Scientist: The target is the phosphocarrier protein HPr from Mycoplasmatota: MKQHRFVISSKEGLHARPAAKLSQLASTYQDRIDIIYEDCQMTLKSIIGVMSLGIPEGAEFYIQVEGRNEDEMISRVQNLLLEEGLIE

The starting binder is an antibody Fv: VH: QVQLQQSGPGLVKPSQTLSLTCGISGDSIDDDGQASNWLRQSPSRGLEWLGRTFYLEKWINDYAVSMKSRITINPDTSRNQFSLQLNSVTPEDTAVYYCARPYFKGKGRGPHGLAVWGRGTLVTVSS VL: QSVLTQPPSASGTPGQRVTISCSGSSSNIGGFGLNWYQQVPGKPPKLLIYYNNKRASGVSDRFSGSKSGTSASLAISGLQSEDEADYYCEALDGNDSGEVFGGGTKLTVL

Predicted structure:
């Protein structure tokens, strides 16, 4: 199991479009991958669930991966967040 | 003042296809993060979520696992409506069917719940 | 068998405070916010509470919600005869199966 901390730098937060891209990426992973925000832990694979979190600018959240190729999956998530301008 | 208008037949024979339509006024079916849902309610099973459709770069459908082999939900952006088709019905599919949507256009935390409901359509599956 | 568990009935007298419980798991209530609906016979459900404790527009402040771990509670203070209805809890299902509902609680005002 690997857990990685991220902090949103985008003024719009983790809004619908990047949330959908993140969930689509997560859906390619065969094993467990979750997003953790405050007291909520849920699968990253649910587009509607991730959209519903509404993570704002400056907020921290975690991605938790439990399965095969955990380090690779964390790197893909980080690269997506960078590409979408959500983190620095 | 978002409203949902349901239509469709109230009597369906076993083995046929149940087909219902829900029109949306005061909102757009393809607004980001605004899922259009179908549910049903019966005395024996209570409230059941059947599925939803929503738009994010493409149309996405989620179906209840128990229903996914028989259910289709289709959006129609030109008419601002969405449909339910449930194949191969049995008397156990007799229920009041509802369409429902959330209502919130700003950013928020967590799920917003189903704020807008159709009036319901009683569908009886009988010979 | 509902995924979310509610008592089948509850009762109180006018002016009392009543609570209705809802129990789930880490994959639903534990991972997502919990919503509450009121249903008067012959009408569709009405959203009362969303995301654990937020009142929907137009809902009286006599209604309040709370969540602790995988359990949630709806409280109705100053009970009135019009509160006699069925009450349902609901949450997203974190395993991509969509929405899950409780079996409902019939509230009787004595």
């Amino acid at each position: 199991m690997k857990q990685h901390r991220f902090v949103i730098s985008s003024k719009e937060g983790l809004h619908a479009r990047p949330a959908a891209k993140l969930s689509q990426l997560a859906s390619t992973y065969q094993d467990r991958i979750d997003i953790i925000y405050e007291d909520c832990q849920m699968t990253l694979k649910s587009i509607i669930g991730v959209m519903s979190l509404g993570i704002p600018e400056g907020a921290e959240f975690y991605i938790q991966v439990e399965g095969r190729n955990e380090d690779e999956m964390i790197s893909r998530v980080q690269n997506l967040l960078l590409e979408e301008g959500l983190i620095e | 003042q978002v409203q949902l208008q349901q239509s469709g037949p109230g009597l369906v024979k076993p083995s046929q296809t149940l087909s219902l339509t829900c029109g949306i006024s005061g909102d757009s079916i393809d607004d980001d993060g605004q899922a259009s849902n179908w549910l049903r309610q019966s005395p024996s099973r209570g409230l059941e979520w059947l599925g939803r459709t929503f738009y994010l770069e493409k149309w996405i459908n989620d179906y209840a696992v128990s229903m996914k082999s028989r259910i289709t939900i289709n959006p129609d952006t030109s008419r601002n409506q969405f449909s339910l088709q449930l194949n191969s019905v049995t008397p156990e599919d007799t229920a009041v069917y509802y369409c429902a949507r959330p209502y919130f256009k700003g950013k928020g935390r967590g799920p917003h719940g189903l704020a807008v409901w159709g009036r319901g359509t009683l569908v009886t599956v009988s010979s | 068998q509902s995924v979310l568990t509610q008592p089948p009935s509850a009762s109180g007298t006018p002016g009392q405070r009543v609570t209705i419980s809802c129990s789930g798991s880490s994959s639903n209530i534990g991972g997502f916010g919990l919503n509450w609906y009121q249903q008067v016979p012959g009408k569709p459900p009405k959203l009362l509470i969303y995301y654990n404790n937020k009142r929907a527009s137009g809902v009286s402040d006599r209604f309040s919600g709370s969540k602790s771990g995988t359990s949630a509670s709806l409280a109705i203070s100053g009970l009135q005869s019009e509160d006699e209805a069925d009450y349902y809890c609901e949450a997203l299902d974190g395993n991509d199966s969509g929405e899950v509902f409780g079996g409902g609680t019939k509230l009787t005002v004595l």

Where do they meet?

Colleague: Numbering runs sequentially along each chain, and residues without a VH or VL label are HPr's. The site includes a helical surface formed by Ala16, Arg17, Ala20 and Ile47 to Leu53, which is largely nonpolar. Beside it lie Ser46 and the stretch from Tyr37 to Thr43, with acidic Glu38 and Asp39. All structures and binding effects here are computed, reflecting how a prediction model judges the interface, and none is measured.

Scientist: What does VH D32W/F54T do? VH Asp32 in CDR-H1 grazes Ala16, and VH Phe54 in CDR-H2 rests on Ile47.

Colleague: It ranks lower than the start, which remains our template, the best design so far. The mutant cannot be placed reliably. Losing a ring against nonpolar surface could hurt, as could crowding by tryptophan.

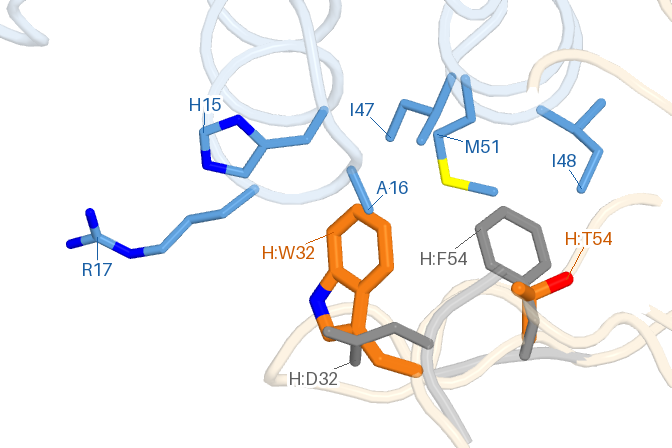
VH D32W/F54T overlaid on the template's pose near Ala16, Arg17 and Ile47, with old side chains gray, new ones orange and target residues blue. Here and below, any dashes link polar atoms that lie close in one sampled model; a bond that most other predictions lack is treated as absent in the text.

Scientist: And VH R52Q/F54Y? Both are in CDR-H2, where VH Arg52 lies against Ile48 and VH Phe54 against Ile47.

Colleague: That is predicted to bind worse, again with an uncertain pose. Glutamine may cover Ile48 less well, or tyrosine's hydroxyl may suit the greasy patch poorly.

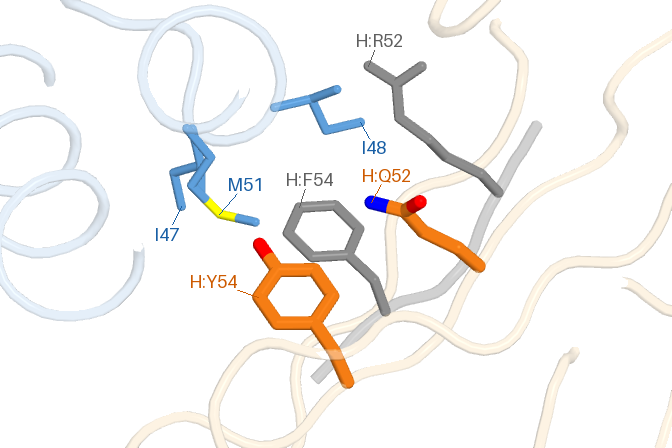
VH R52Q/F54Y beside Ile47, Ile48 and Met51.

Scientist: Take VH R52K/VL Y51W. VH Arg52 covers Ile48, and VL Tyr51 in CDR-L2 meets Cys40.

Colleague: The pair is computed to be unfavorable, with no dependable pose to explain it. Lysine keeps the charge and tryptophan stays aromatic, so shape may matter at either position.

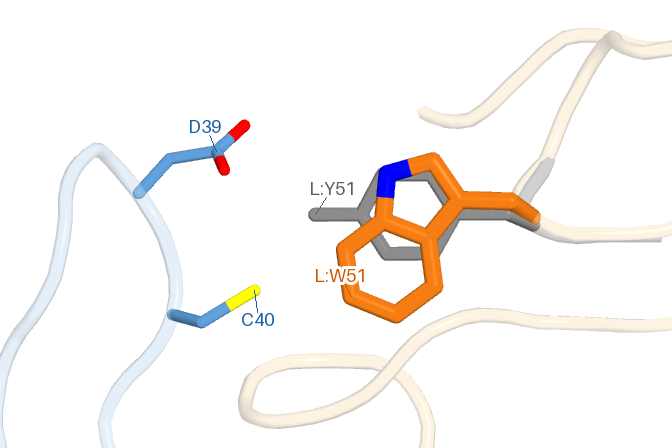
VL Y51W overlaid on the template's pose near Asp39 and Cys40.

Scientist: What about VL F32M/S97D? VL Phe32 in CDR-L1 contacts Met42 and Gly49, while VL Ser97 in CDR-L3 has no consistent partner.

Colleague: It is predicted to bind better and becomes the template. VL Met32 keeps the Met42 contact, and VL Asp97 hydrogen-bonds to Ser46 and lies against Ile48. A carboxylate suits the start of a helix, where backbone NH groups need acceptors. That may explain the gain, though the methionine could contribute.

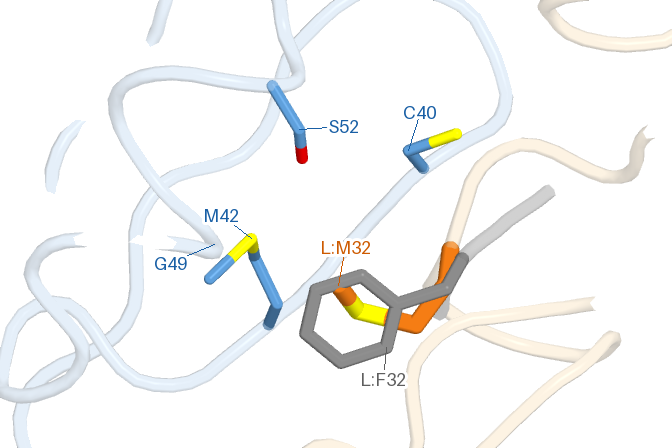
VL F32M among Cys40, Met42, Gly49 and Ser52.

Scientist: How does VH G33E/R109K fare? VH Gly33 in CDR-H1 brushes Ala16 and Met51, and VH Arg109 in CDR-H3 now only skims Leu53 and Gly54.

Colleague: It ranks about level, so the template stays. VH Glu33 settles against Ala16, and VH Lys109 just reaches Gly54. Neither forms a salt bridge, which may be why little changes.

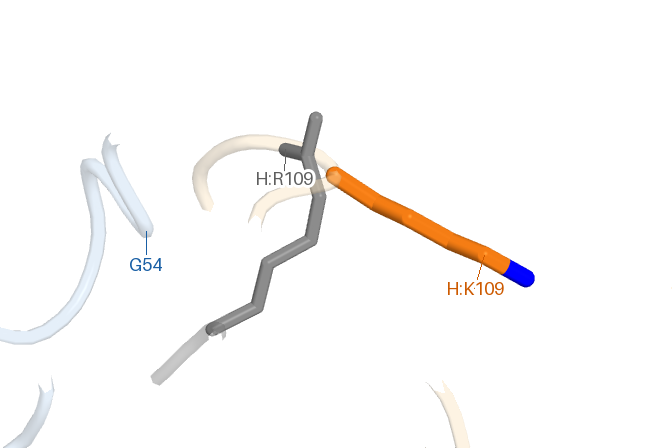
VH R109K near Gly54, with the template overlaid on the mutant's pose.

Scientist: Consider VH I60T/VL L92N. VH Ile60 in CDR-H2 lightly touches Ile47, and VL Leu92 in CDR-L3 sits against Ile48.

Colleague: This mutant ranks lower. Neither new residue holds a contact, and VH Phe54 loses one with Met51. More polar side chains probably give up hydrophobic cover of the isoleucines.

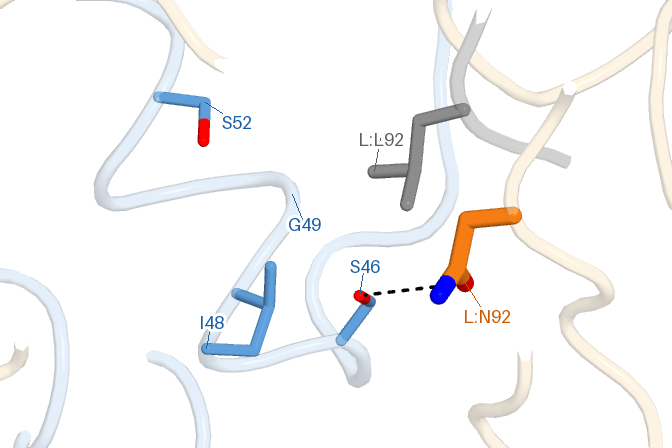
VL L92N near Ser46, Ile48, Gly49 and Ser52.

Scientist: And VL G31N/Y51R? VL Gly31 in CDR-L1 skims Cys40, Gln41 and Met42, and VL Tyr51 lies against Tyr37, Cys40 and Leu53.

Colleague: These mutations are computed to be favorable and are carried forward. VL Arg51 forms a salt bridge with Glu38, lies against Leu53 and hydrogen-bonds to its backbone. VL Asn31 makes only light contacts. Elsewhere, VL Lys54 also pairs with Glu38, and VH His112 meets Ser52. Positive charge facing this acidic loop is a plausible reason, although the arginine is not tested alone.

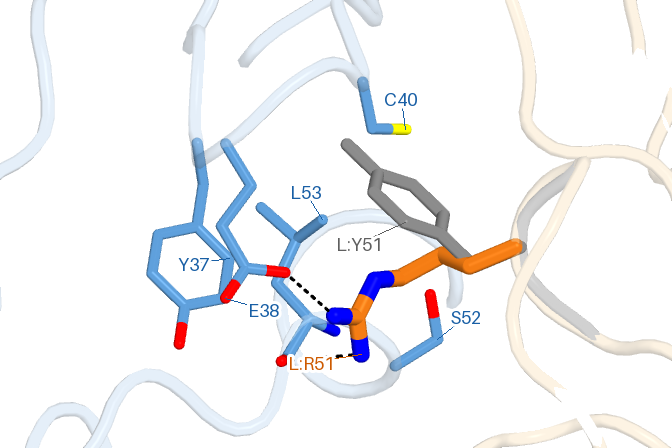
VL Y51R near Tyr37, Glu38 and Leu53, with the earlier template overlaid on the mutant's pose.

Scientist: What happens with VH L56M/VL R51S? VH Leu56 in CDR-H2 covers Ala16 and Arg17, and VL Arg51 engages Glu38 and Leu53.

Colleague: Predicted binding is worse. VH Met56 keeps its predecessor's contacts and adds Ala20, but VL Ser51 merely grazes Ser52, and VL Asp97 loses its packing against Ser46. Serine is short and uncharged, so the missing bonds to Glu38 and Leu53 are the likelier cost.

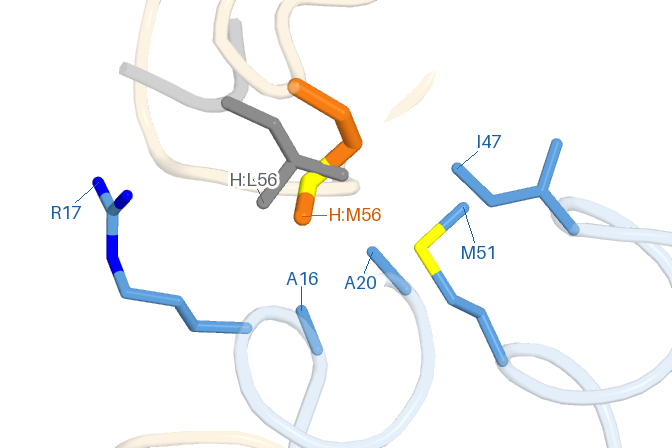
VH L56M near Ala16, Arg17, Ala20 and Met51.

Scientist: How about VL N53S/K54R in CDR-L2? VL Asn53 hydrogen-bonds to Asp39, and VL Lys54 pairs with Glu38.

Colleague: The pair is computed to be roughly neutral and is not kept. VL Ser53 still bonds to Asp39, and VL Arg54 retains the salt bridge. Apparently another donor and another cation can do the same jobs.

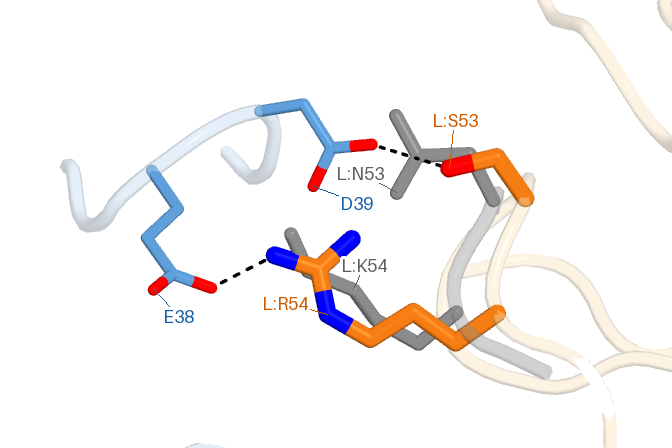
VL N53S/K54R beside Glu38 and Asp39.

Scientist: Take VH R52S/VL R51H. VH Arg52 rests on Ile48, while VL Arg51 bonds to Glu38 and the Leu53 backbone.

Colleague: It ranks far lower, and its pose is too uncertain to read. Serine presumably leaves Ile48 less covered, while histidine, shorter than arginine and mostly neutral, would pair poorly with Glu38.

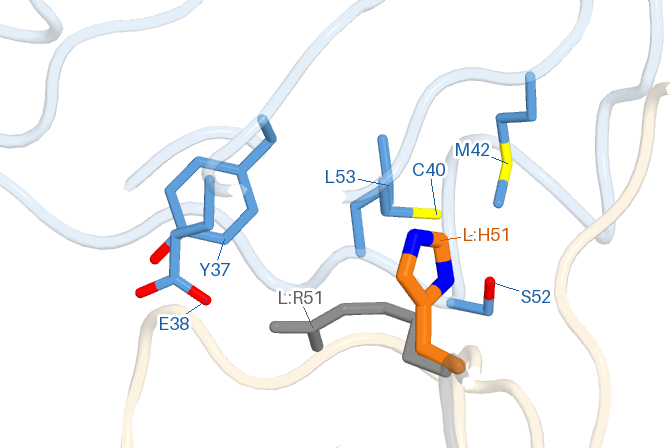
VL R51H overlaid on the template's pose near Tyr37, Glu38, Cys40 and Leu53.

Scientist: And VH H112I/VL K54W? VH His112 in CDR-H3 contacts Met51 and Ser52, and VL Lys54 has its salt bridge to Glu38.

Colleague: That is predicted to bind worse. VH Ile112 has no lasting contact, though VH Pro111 takes over Met51 and Ser52. VL Trp54 hardly reaches Glu38, and VL Arg51 loses its bridge too. Leaving that acid unpaired probably contributes.

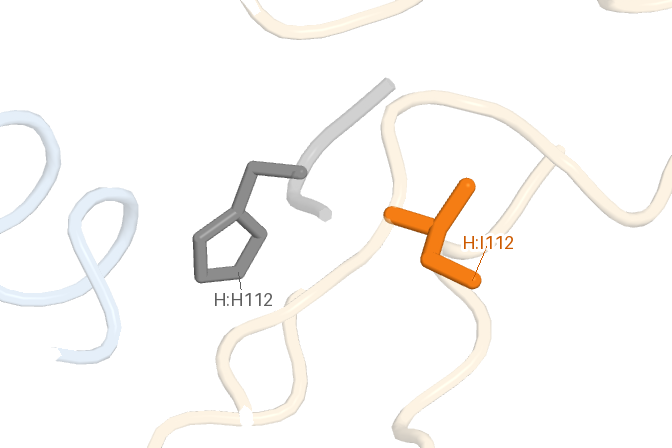
VH H112I with the template overlaid on the mutant's pose, and no target residue near enough to draw.

Scientist: What does VH G110H/VL L92Q do? VH Gly110 in CDR-H3 brushes Met51, Ser52 and Gly54, and VL Leu92 meets Ile48.

Colleague: It is computed to be unfavorable. VH His110 finds no regular partner, VL Gln92 only skims Ile48 and its neighbors, and VH His112 loses Ser52. As with asparagine, an amide seems a poor substitute for the leucine, though replacing glycine may also disturb CDR-H3.

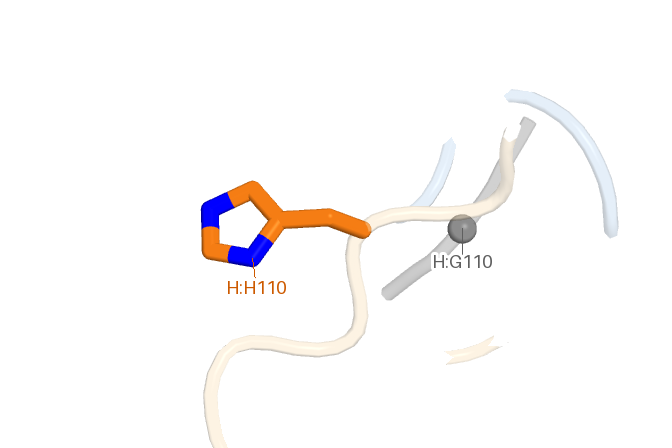
VH G110H, with no target residue within drawing range.

Scientist: What about VH D32E/VL N31Q? VH Asp32 now lies against Arg17 in a salt bridge, and VL Asn31 grazes Arg32, Gln41, Met42 and Thr43.

Colleague: It is predicted to bind far better and becomes the template. VL Gln31 lies against Thr43, and their backbones hydrogen-bond. VH Glu32 still touches Arg17, but without the bridge. VH Glu57 gains packing against Arg17, as does VL Arg51 against Cys40, while VL Lys54 trades its Glu38 bridge for a bond to that residue's backbone. Each side chain grows by a methylene, perhaps letting the loops seat better, but neither mutation can take sole credit.

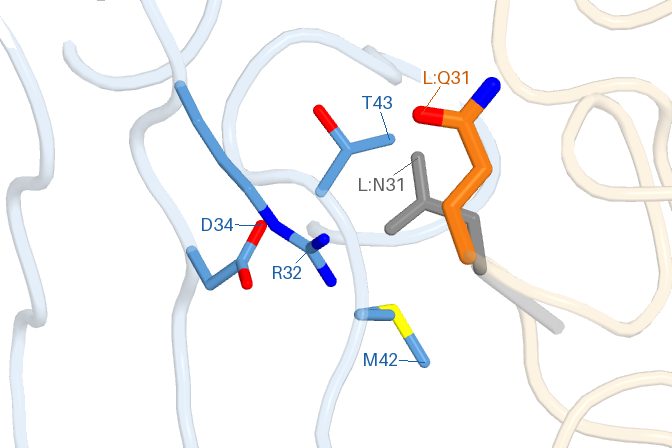
VL N31Q near Arg32, Asp34, Met42 and Thr43.

Scientist: Consider VH P111N/VL D97S. VH Pro111 in CDR-H3 rests on Ser52. VL Asp97 contacts Ser46 and Ile48, hydrogen-bonding to Ser46 and the backbone of Ile47 and Ile48.

Colleague: The mutant ranks far lower. VH Asn111 just brushes Met51 and Ser52, and VL Ser97 retains only a faint touch on Ser46. VL Arg51 loses Cys40, and VL Lys54 loses its backbone bond. Serine apparently cannot cap the helix as aspartate does, and removing proline may loosen CDR-H3.

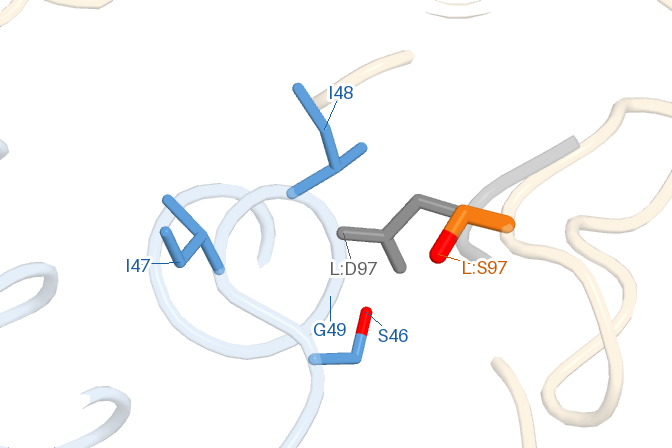
VL D97S beside Ser46, Ile47, Ile48 and Gly49.

Scientist: And VH P111G/H112R? VH Pro111 touches Ser52, while VH His112 has no stable contact in this template.

Colleague: Predicted binding is much worse. VH Gly111 makes a backbone hydrogen bond with Ser52, VH Arg112 reaches Ile48 and Ser52, and VL Lys54 switches back to a salt bridge. However, VL Asp97 loses its bonds to the Ile47 and Ile48 backbone. The new contacts may come at the expense of that cap and the loop's stiffness.

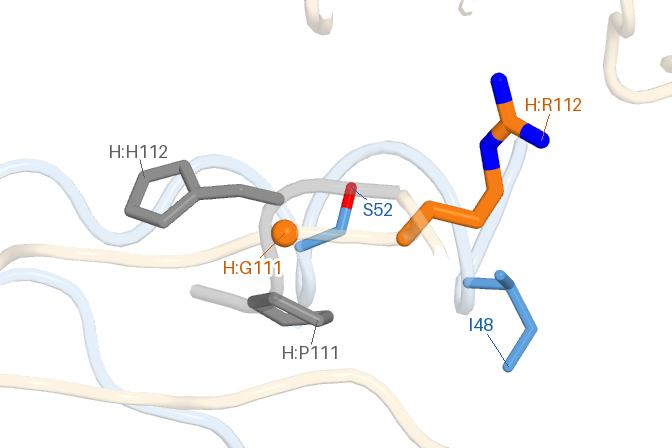
VH P111G/H112R near Ile48 and Ser52, with the template overlaid on the mutant's pose.

Scientist: How does VH P111G/VL G94T fare? The proline meets Ser52, and VL Gly94 in CDR-L3 skims Thr43 and Ser46.

Colleague: It is computed to be strongly unfavorable. VH Gly111 again bonds to Ser52, VH Glu32 bridges to Arg17, and VL Asn52 bonds to Asp39. VL Thr94 presses against Thr43, while VL Gln31 loses its packing and backbone pairing there, gaining a different hydrogen bond. VL Met32 also loses Ser46. Threonine may displace CDR-L1, though the missing proline is again a suspect.

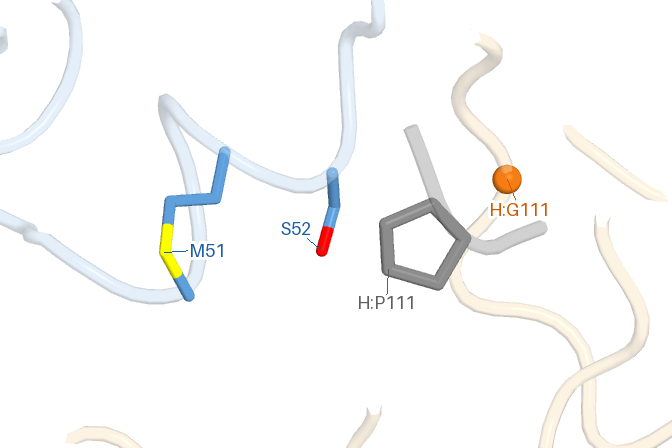
VH P111G beside Met51 and Ser52.

Scientist: What about VH L56I/H112R? VH Leu56 covers Ala16, Arg17 and Ala20, and VH His112 lacks a regular partner.

Colleague: It ranks lower. VH Ile56 keeps those contacts and adds Met51, VH Arg112 meets Ser52, and VH Glu32 bridges to Arg17. These gains do not explain the decline.

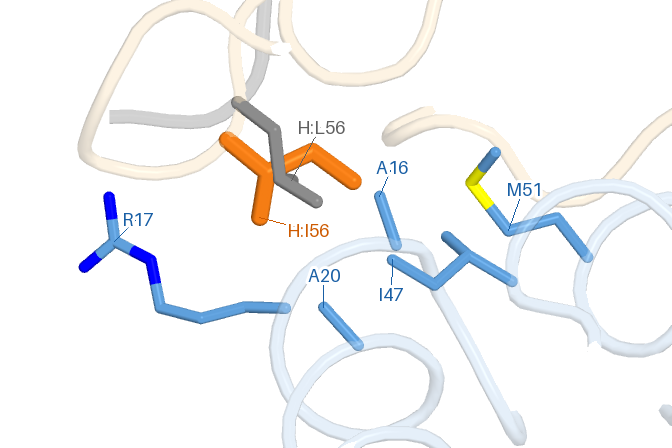
VH L56I near Ala16, Arg17, Ala20 and Met51.

Scientist: Which design is best overall?

Colleague: The template carrying VH D32E and VL G31Q/F32M/Y51R/S97D ranks far higher than the start, with a confidently predicted interface. Its sequence is: VH: QVQLQQSGPGLVKPSQTLSLTCGISGDSIDDEGQASNWLRQSPSRGLEWLGRTFYLEKWINDYAVSMKSRITINPDTSRNQFSLQLNSVTPEDTAVYYCARPYFKGKGRGPHGLAVWGRGTLVTVSS VL: QSVLTQPPSASGTPGQRVTISCSGSSSNIGQMGLNWYQQVPGKPPKLLIYRNNKRASGVSDRFSGSKSGTSASLAISGLQSEDEADYYCEALDGNDDGEVFGGGTKLTVL

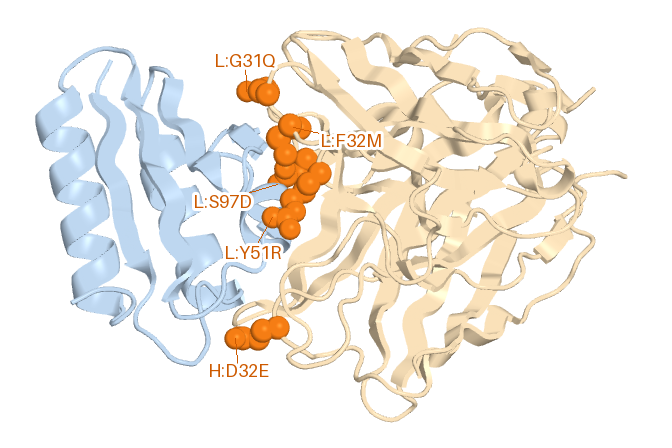
The final complex, with HPr pale blue, the binder pale orange and side chains that differ from the start as orange spheres.

Scientist: So what does HPr want from a binder?

Colleague: The predictions favor covering Ile48 with VH Arg52, aromatic VH Phe54 and aliphatic VL Leu92, with the phenylalanine also reaching Met51. They favor a carboxylate, VL Asp97, capping the helix at Ser46 to Ile48. The acidic loop suits cations and hydrogen-bond donors: a long arginine at VL 51, and lysine or arginine at VL 54. VL Gln31 and VL Met32 fit along Thr43 and Met42. VH Leu56 covers Ala16 and Ala20, acidic VH Glu32 and VH Glu57 meet Arg17, and rigid VH Pro111 rests on Ser52.

Because mutations come in pairs, individual roles remain inferences. Still, the predictions argue against replacing VH Arg52, VH Phe54 or VH Pro111, putting amides at VL 92, or removing the charges at VL 51, VL 54 and VL 97, even when the mutant gains contacts elsewhere.